Mutations in an antibody Fv against a Bacteroidota S1 motif domain-containing protein

A loop methionine stood at the center of the site on this S1 motif domain-containing protein, with several VH side chains gathered around it. All structures and binding outcomes described here were computed rather than measured.

Target sequence: MSFKIVGTAKYMDLGTGFWGIVSDDGNEYLPMPMPDQLKLDGHKVECKAVKIDAMNMFMWGEPVRIVSFKTLNP

Starting Fv: VH: EVQLLESGGDLIQPGGSLRLSCAASGVTVSKYPMSWVRQAPGKGLEWVSIINKYGNILYADSVKGRFTISRDNSKNTLYLQMHSLRAEDTAVYYCARVDRYFSFEVWGKGTTVTVSS VL: DIVMTQSPSFLSASVGDRVTITCRASQGIRDKLAWYQQKPGKAPKLLIQAANILHSGVPSRFSGSGSGTEFTLTISSLQPEDFATYYCQQAYEPPYTFGQGTKVEIK

This is the structural model for those sequences.
Amino acid sequence: MSFKIVGTAKYMDLGTGFWGIVSDDGNEYLPMPMPDQLKLDGHKVECKAVKIDAMNMFMWGEPVRIVSFKTLNP
Amino acid sequence: EVQLLESGGDLIQPGGSLRLSCAASGVTVSKYPMSWVRQAPGKGLEWVSIINKYGNILYADSVKGRFTISRDNSKNTLYLQMHSLRAEDTAVYYCARVDRYFSFEVWGKGTTVTVSS
Amino acid sequence: DIVMTQSPSFLSASVGDRVTITCRASQGIRDKLAWYQQKPGKAPKLLIQAANILHSGVPSRFSGSGSGTEFTLTISSLQPEDFATYYCQQAYEPPYTFGQGTKVEIK
């Protein structure tokens, strides 16, 4: 059920504004919510996620829940 | 080069059903958010529904429970299934490709739905 | 729902005139606004996105400005092909709502 995401945290200045993750292979994910520790625009992230069936009011990305993440170098 | 062509509009009685089609060329509909927008005779524009490339869907409150947006990727076609049609659904229906700014970037030519006794 | 109100609803102008159309949002929408042109019997055509970004292929006489709740579309020198109805649309949150339109006619 869970899967690994390796990519970049991005703040998306679209609509009302939201945090996303763009994976290295080009997929777009919408964490609902984005963990505060990952809210660093342009920073690399490595996390595990599950896809969720949630209403996506931003219409960007695939809704996911972040279940764990690595804190990468300071 | 990108073209969207709607079809399926008709004259129908209240309570009836119709399915609108939007055939696309020069663009793959599964790779972009796609939307239906309608315009009643002599009136302004009203957003109806949107589907994104991940299959997330939103509807205007006026059509929730009565209309269903979908797409068939093998036919590169967007659909709007309409049930329980009302007089106030009378409009030209446009399909549109949605850009990253949630503007309606490419529009079809429209198909006319008339709901009348 | 965010209500978009355009003014004026109707505008009479001559070729060569500077034309300004205003769009007001019922709440702040930052710069999330688009402008469209529609001629009779035709689909709308996107002119401006993100309040001030000119869409590809749109003449430079069109420009947009504003943020928050108040936005303007300006045509610096009106041309014969610019007689049309203009709509604003907020792209801030669903439902994506449009202004009621501004019809620009020849004087």
């Amino acid at each position: 059920m869970s899967f690994k995401i390796v990519g970049t945290a991005k703040y998306m200045d679209l609509g009302t504004g939201f945090w996303g993750i763009v994976s290295d292979d080009g997929n777009e994910y919408l964490p609902m919510p984005m963990p505060d520790q990952l809210k660093l625009d342009g920073h690399k992230v490595e996390c595990k996620a599950v896809k969720i069936d949630a209403m996506n009011m931003f219409m960007w990305g695939e809704p996911v829940r972040i279940v764990s993440f690595k804190t990468l170098n300071p | 080069e990108v073209q969207l062509l709607e079809s399926g509009g008709d004259l129908i009685q209240p309570g009836g059903s119709l399915r609108l089609s939007c055939a696309a060329s020069g663009v793959t509909v599964s790779k972009y958010p796609m939307s239906w927008v309608r315009q009643a005779p002599g009136k302004g524009l009203e957003w109806v529904s949107i589907i994104n490339k991940y299959g997330n869907i939103l509807y205007a409150d006026s059509v929730k429970g009565r209309f269903t947006i979908s797409r068939d990727n093998s036919k590169n076609t967007l659909y709007l299934q309409m049930h329980s049609l009302r007089a106030e659904d009378t409009a030209v229906y446009y399909c549109a490709r949605v850009d990253r700014y949630f503007s309606f970037e490419v529009w079809g030519k429209g198909t006319t739905v008339t709901v009348s006794s | 729902d965010i209500v978009m109100t355009q003014s004026p609803s109707f505008l009479s102008a001559s070729v060569g005139d500077r034309v300004t159309i205003t769009c007001r949002a019922s709440q702040g929408i930052r710069d999330k606004l688009a402008w469209y042109q529609q001629k009779p019997g035709k689909a709308p055509k996107l002119l401006i996105q993100a309040a001030n970004i000119l869409h590809s292929g749109v003449p430079s006489r069109f420009s947009g400005s504003g943020s928050g709740t108040e936005f303007t579309l300006t045509i610096s020198s009106l041309q014969p092909e610019d007689f049309a109805t203009y709509y604003c649309q907020q792209a801030y949150e669903p439902p994506y709502t449009f202004g009621q339109g501004t019809k620009v006619e020849i004087k």

Numbering is sequential along each chain. Binder residues are marked VH or VL, and all others belong to the target.

That methionine, Met59, initially touched VH Ile50, Asn52, Asn56, Leu58 and Phe102. Nearby, VH Lys53 and Tyr54 engaged Glu28, while VL Arg30, Lys32 and Tyr92 held the loop from Asp13 to Thr16. Each trial was compared with the parent, the best design up to that point.

In the first trial, VL Lys32→Trp rendered the binder less potent in the prediction, and the parent was kept. The CDR-L1 lysine had formed a salt bridge with Asp13, hydrogen-bonded to its backbone and rested against Leu14 and Gly15. Tryptophan could not be placed with confidence, so the cause is uncertain, but a bulky neutral ring cannot replace that charge pairing.

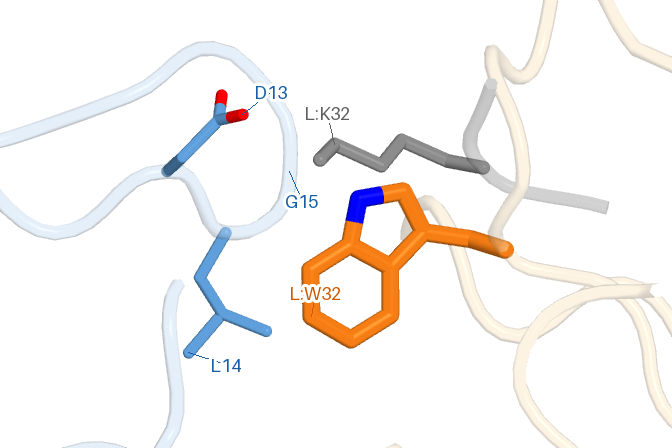
VL Lys32→Trp beside Asp13, Leu14 and Gly15, with the old side chain gray, the new one orange and target residues blue. Dashes in these pictures mark polar contacts in a single prediction; only those that persist from model to model count as bonds in the text.

The computed effect of VH Phe102→Met + VL Lys32→Trp on binding was strongly detrimental, and the pair was dropped. VH Phe102, in CDR-H3, had lain against Met59, and the lysine's bonds to Asp13 were again given up. Neither replacement had a reliable modelled position, so the contacts do not explain why this fared worse than tryptophan alone.

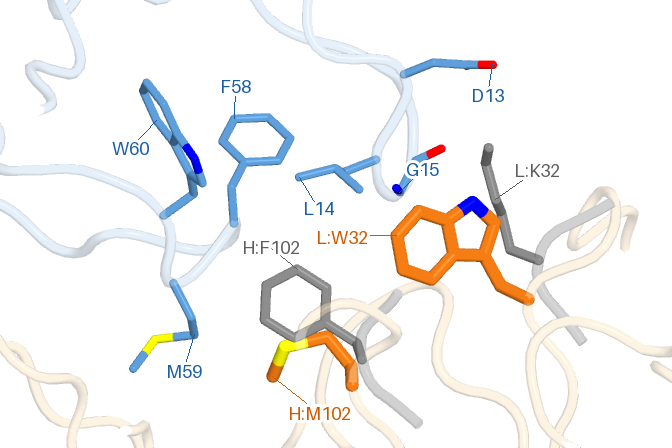
VL Lys32→Trp + VH Phe102→Met with target residues Asp13 to Gly15 and Phe58 to Trp60.

Owing to VH Arg100→Leu, the complex was predicted neither to strengthen nor to weaken, and the parent stood. The CDR-H3 arginine had only grazed Leu14, whereas leucine settled against it. Two aliphatic side chains are a natural match, but this contact brought no evident gain.

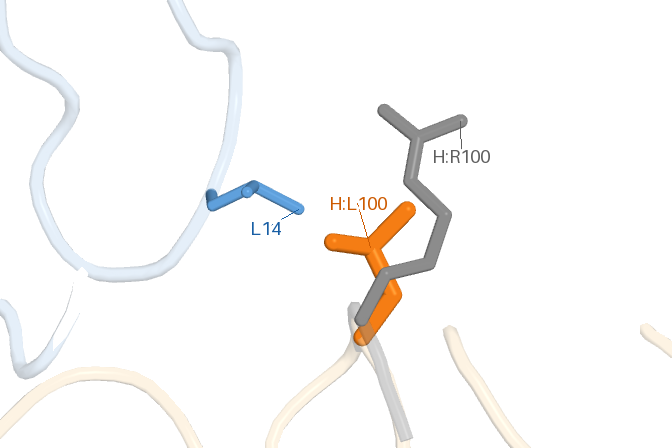
VH Arg100→Leu beside target Leu14.

With VH Tyr54→His + VH Phe102→Ser, the modelled complex seemed more loosely bound, and neither mutation was kept. In CDR-H2, the shorter histidine still lay on Gly61 and Glu62 but lost the tyrosine's hydrogen bonds to the side chain and backbone of Glu28. Serine gave up the contact with Met59, and VL Arg30 lost its bond to the Thr16 backbone. Either mutation could have been responsible.

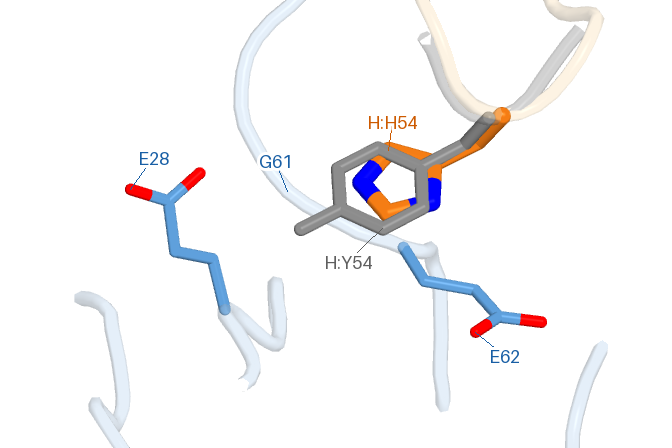
VH Tyr54→His with target Glu28, Gly61 and Glu62.

Predicted target engagement under VH Arg100→Leu + VL Tyr96→Trp improved, and this design became the parent. VH Leu100 only brushed Leu14 here, as arginine had. In CDR-L3, tyrosine had lightly touched Met57 and Met59, and tryptophan lightly touched just Met59, while VH Phe102 gained contact with Phe58. Since the leucine alone had been neutral, the tryptophan probably mattered, alone or in combination, perhaps by shifting neighboring side chains.

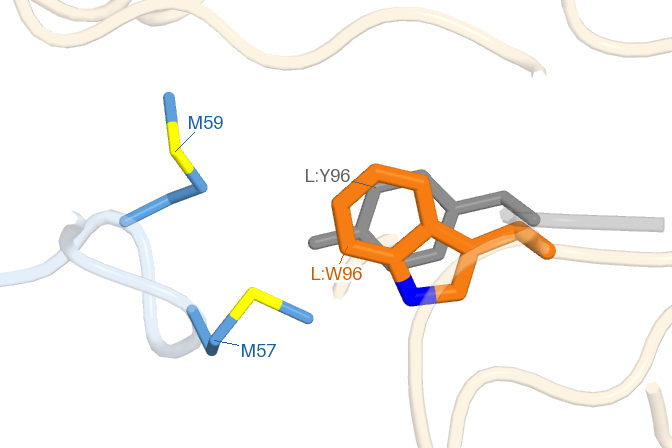
VL Tyr96→Trp near target Met57 and Met59.

The VH Tyr32→Ser variant was predicted to preserve affinity and was not adopted. Neither residue at this CDR-H1 position kept any steady contact with the target, so removing the ring apparently cost the interface nothing.

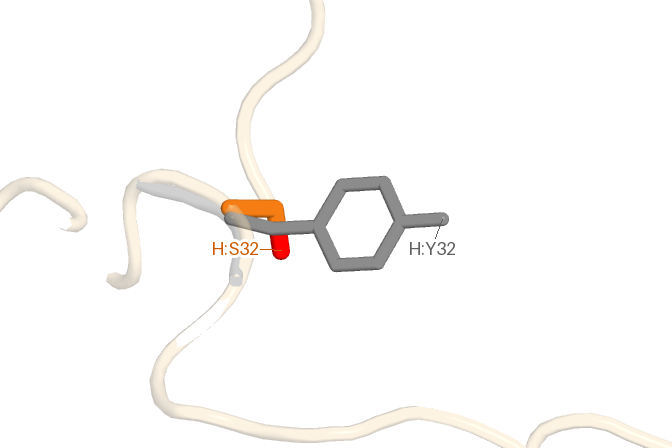
VH Tyr32→Ser, with no target residue close enough to draw.

VH Leu58→Phe made the binder far less potent in the model and was discarded. The CDR-H2 leucine had nestled against Met55, Met57 and Met59, but phenylalanine reached only Met55. VH Asn52 also lost its hydrogen bond to the Met59 backbone, and VH Asn56 no longer packed against target Asn56 and Met59. The larger, flat ring probably fitted the methionine cluster poorly and unsettled its neighbors.

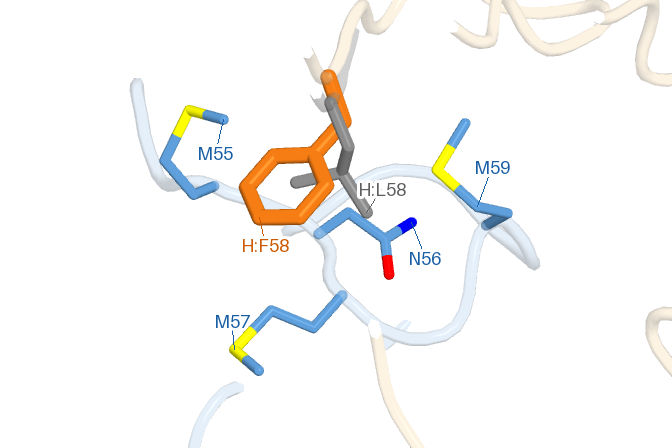
VH Leu58→Phe among target Met55, Asn56, Met57 and Met59.

The predicted effect of VH Pro33→Leu was favorable, and it was carried forward. The CDR-H1 proline had made no lasting target contact, while leucine reached Met59. The gain plausibly came from covering more of that nonpolar side chain.

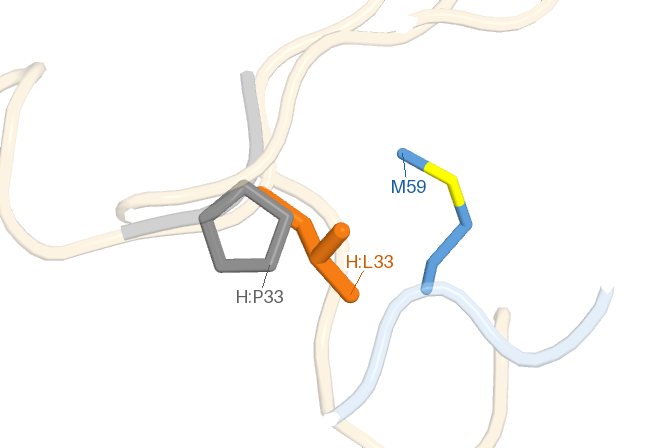
VH Pro33→Leu beside target Met59.

After VH Tyr101→Phe, the complex was expected to hold as before, and the parent was unchanged. Both rings at this CDR-H3 position rested on Leu14, suggesting that the hydroxyl added little to a hydrophobic contact.

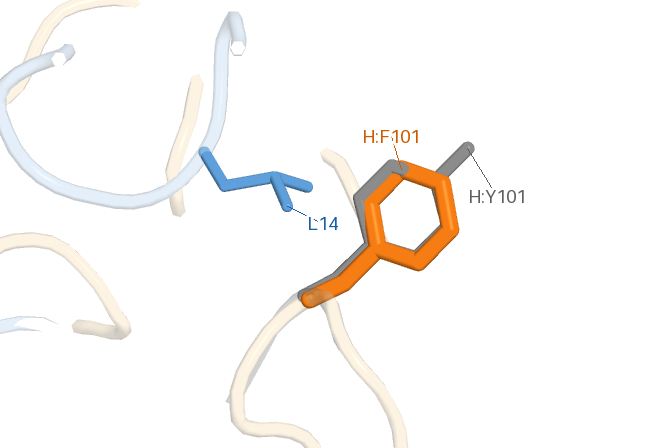
VH Tyr101→Phe beside target Leu14.

With VL Ile53→Ser, the complex seemed just as tightly bound in the prediction, and the parent stayed. This CDR-L2 position had no steady target contact before or after, which fits its indifference to a smaller, polar residue.

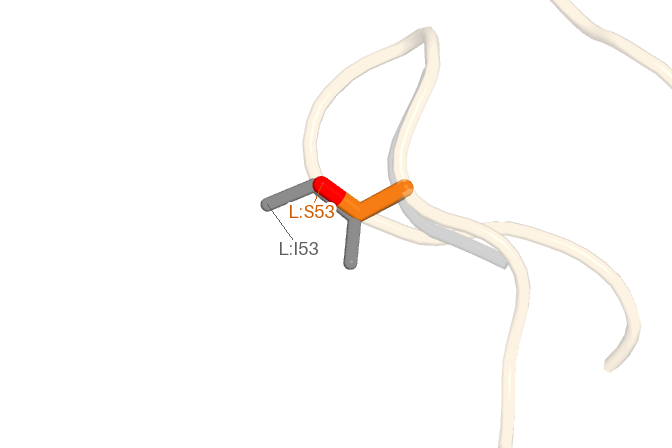
VL Ile53→Ser, with no target residue near enough to show.

Modelled engagement with VH Tyr54→Glu + VL Trp96→Tyr was reduced, and both were set aside. Glutamate replaced a hydrogen bond to Glu28 with a nearby like charge, keeping contact with Gly61 but not Glu62. The restored VL tyrosine skimmed Met57 and Met59, where tryptophan had skimmed only Met59. Repulsion is a likely contributor, but the pair also undid part of an earlier gain, so the two effects cannot be separated.

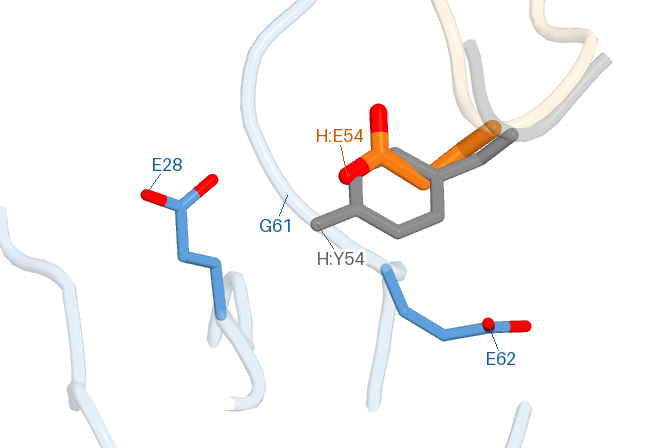
VH Tyr54→Glu with target Glu28, Gly61 and Glu62.

The VH Asn56→Tyr + VL Tyr92→Leu variant was predicted to lower affinity sharply and was not kept. The CDR-H2 asparagine had hydrogen-bonded to target Asn56 and touched Met59. Tyrosine lost both interactions, lying instead against target Asn56, Glu62 and Pro63. In CDR-L3, leucine still covered Gly15 and Thr16, but the backbone-to-backbone bond with Thr16 disappeared. VH Leu58 also lost Met57 and VL Lys32 stopped packing against Asp13, although VH Tyr54 gained packing on Glu28. The new contacts apparently could not offset losses on both chains.

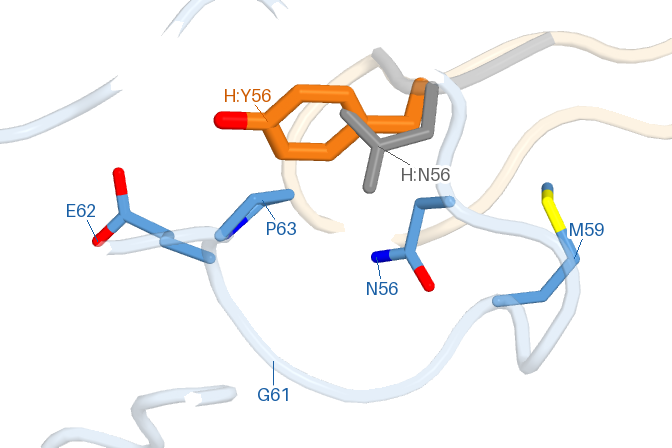
VH Asn56→Tyr with target Asn56, Met59, Gly61, Glu62 and Pro63.

VH Lys53→Ser + VH Tyr54→Gly left the binder much less potent by computation, so the parent remained. Lysine had formed a salt bridge with Glu28, and tyrosine had hydrogen-bonded to it while covering Gly61 and Glu62. Neither small replacement held any contact. Losing the whole grip on this acidic patch probably explains the drop, though each residue's share is unknown.

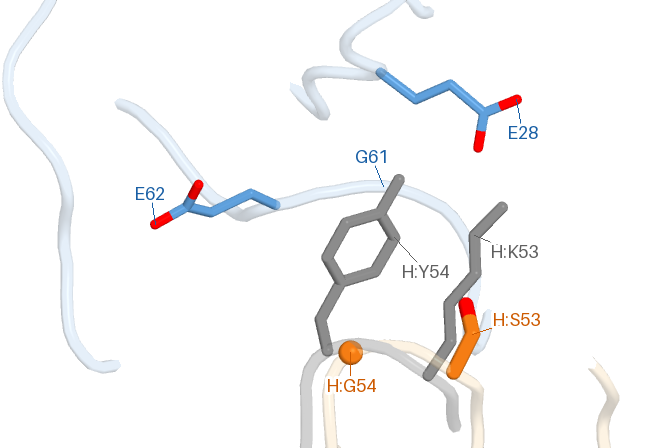
VH Lys53→Ser + VH Tyr54→Gly with target Glu28, Gly61 and Glu62.

The effect of VH Tyr32→Ser, tried on the current parent, was predicted to be neutral, and it was left out. With leucine now next door, both tyrosine and serine still lacked a steady target contact.

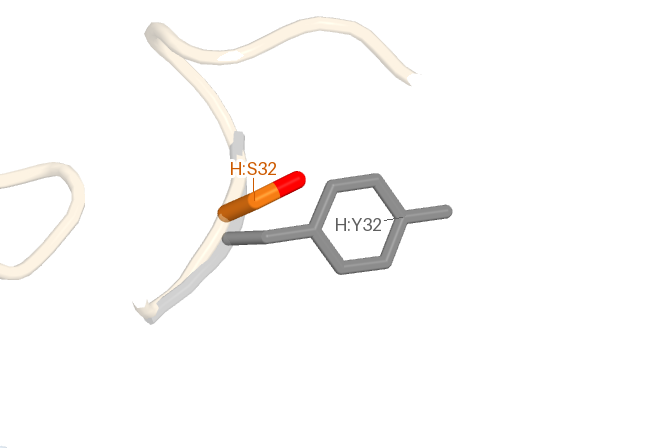
VH Tyr32→Ser, with no target residue within drawing range.

Owing to VH Asn56→Val + VH Leu58→Asn, the modelled complex weakened greatly, and the pair was dropped. Valine touched target Asn56, Met59 and Pro63 but could not supply the side-chain hydrogen bond to target Asn56. The new asparagine merely grazed Met59, where leucine had engaged all three methionines. VH Asn52 gained a bond to the Gly61 backbone, and VH Tyr54 gained packing and a backbone bond at Glu28, while VL Lys32 lost packing on Asp13. The pair put a nonpolar group at a polar contact and a polar group at a nonpolar one, and both mismatches may have counted.

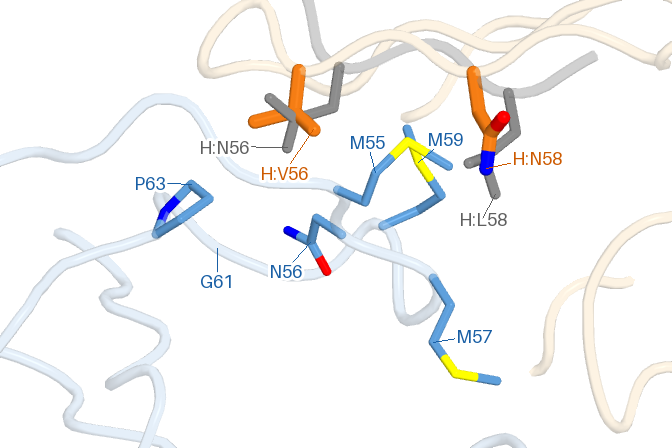
VH Asn56→Val + VH Leu58→Asn with target Met55, Asn56, Met57, Met59, Gly61 and Pro63.

With VH Phe102→Met + VL Ile53→Ser, the predicted complex seemed more tightly bound, and this became the parent. Phenylalanine had packed against Met59, whereas methionine only lightly touched Phe58 and Met59. The serine remained out of contact and had been neutral alone on the same parent, which points to the methionine. The contacts do not explain the gain. VH Met102 had earlier accompanied a large predicted loss, but on a different parent and together with VL Trp32.

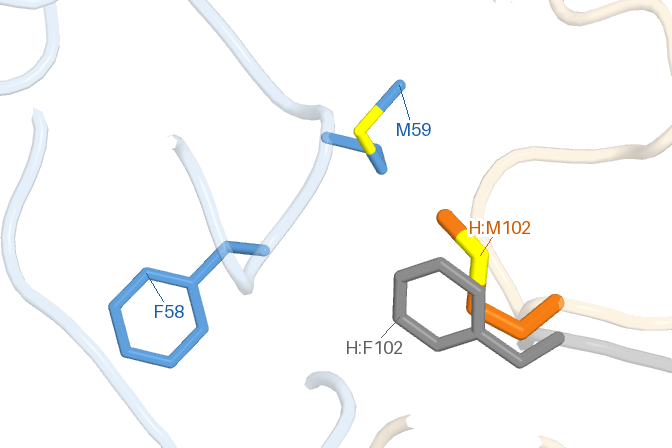
VH Phe102→Met near target Phe58 and Met59.

Computed engagement with VH Leu33→Asn + VH Tyr101→Phe was comparable to the parent's, and neither was adopted. Asparagine traded the leucine's packing on Met59 for a hydrogen bond to its backbone, while phenylalanine stayed on Leu14 as tyrosine had. Given that VH Phe101 had been neutral earlier, VH position 33 seemed able to engage Met59 in either way.

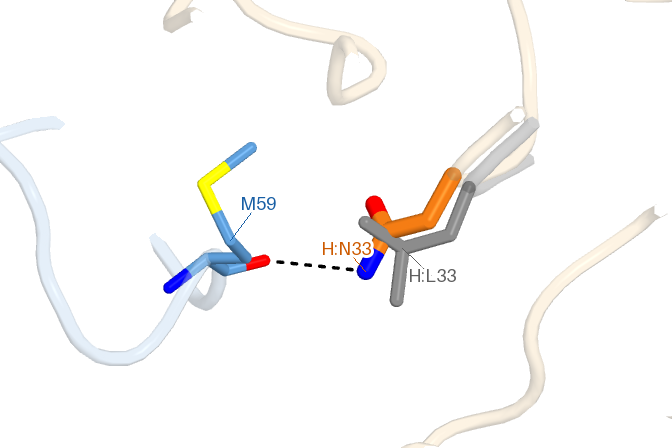
VH Leu33→Asn beside target Met59.

The VL Tyr92→Phe + VL Glu93→Ser variant was expected to preserve affinity, and the parent was retained. Phenylalanine kept both the packing on Gly15 and Thr16 and the backbone bond to Thr16, and serine, like glutamate, scarcely reached Thr16. Neither the tyrosine hydroxyl nor the acidic charge appeared necessary.

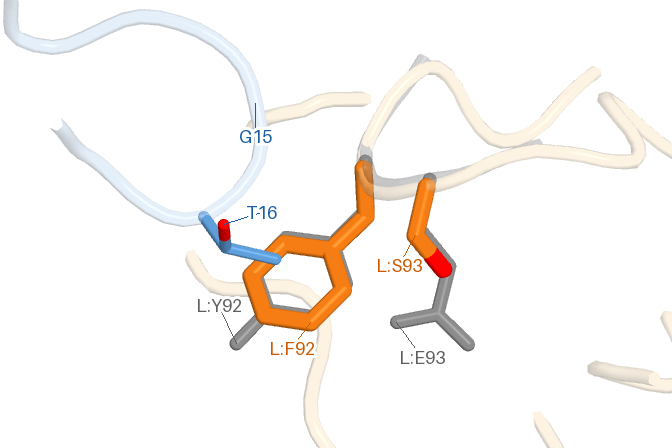
VL Tyr92→Phe + VL Glu93→Ser with target Gly15 and Thr16.

The best design carried VH Pro33→Leu + VH Arg100→Leu + VH Phe102→Met + VL Ile53→Ser + VL Tyr96→Trp. It was predicted to bind far better than the starting Fv, with a confidently modelled interface.

Final Fv: VH: EVQLLESGGDLIQPGGSLRLSCAASGVTVSKYLMSWVRQAPGKGLEWVSIINKYGNILYADSVKGRFTISRDNSKNTLYLQMHSLRAEDTAVYYCARVDLYMSFEVWGKGTTVTVSS VL: DIVMTQSPSFLSASVGDRVTITCRASQGIRDKLAWYQQKPGKAPKLLIQAANSLHSGVPSRFSGSGSGTEFTLTISSLQPEDFATYYCQQAYEPPWTFGQGTKVEIK

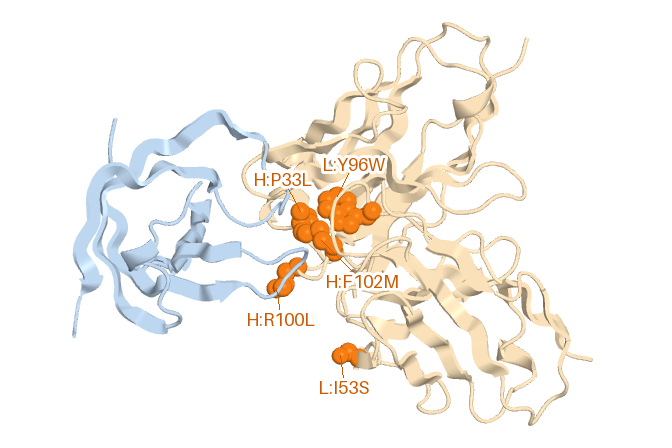
The whole final complex, with the target pale blue, the binder pale orange and side chains that differ from the start as orange spheres.

For this target, the predictions favor close, mostly aliphatic packing around Met55, Met57 and Met59, supplied by VH Leu58, VH Ile50 and VL Pro94, with VH Asn52 bonding to the Met59 backbone and VH Asn56 to target Asn56. They favor a residue at VH 33 that reaches Met59, whether leucine or asparagine. VH Met102 and VL Trp96 also appear helpful, although their direct contacts were light.

At the acidic edges, the predictions favor VH Lys53 and Tyr54 facing Glu28, and VL Arg30 and Lys32 facing Asp13. Leu14 suits nonpolar partners at VH 100 and 101, and Gly15 and Thr16 suit an aromatic ring at VL 92 with its backbone bond intact. VH 32, VL 53 and VL 93 tolerated serine. The clearest things to avoid are phenylalanine at VH 58 and tryptophan at VL 32. On the weaker evidence of paired mutations, the predictions also disfavor an acid at VH 54, shortening VH 53 and 54, a polar residue at VH 58, and giving up the hydrogen bond at VH 56.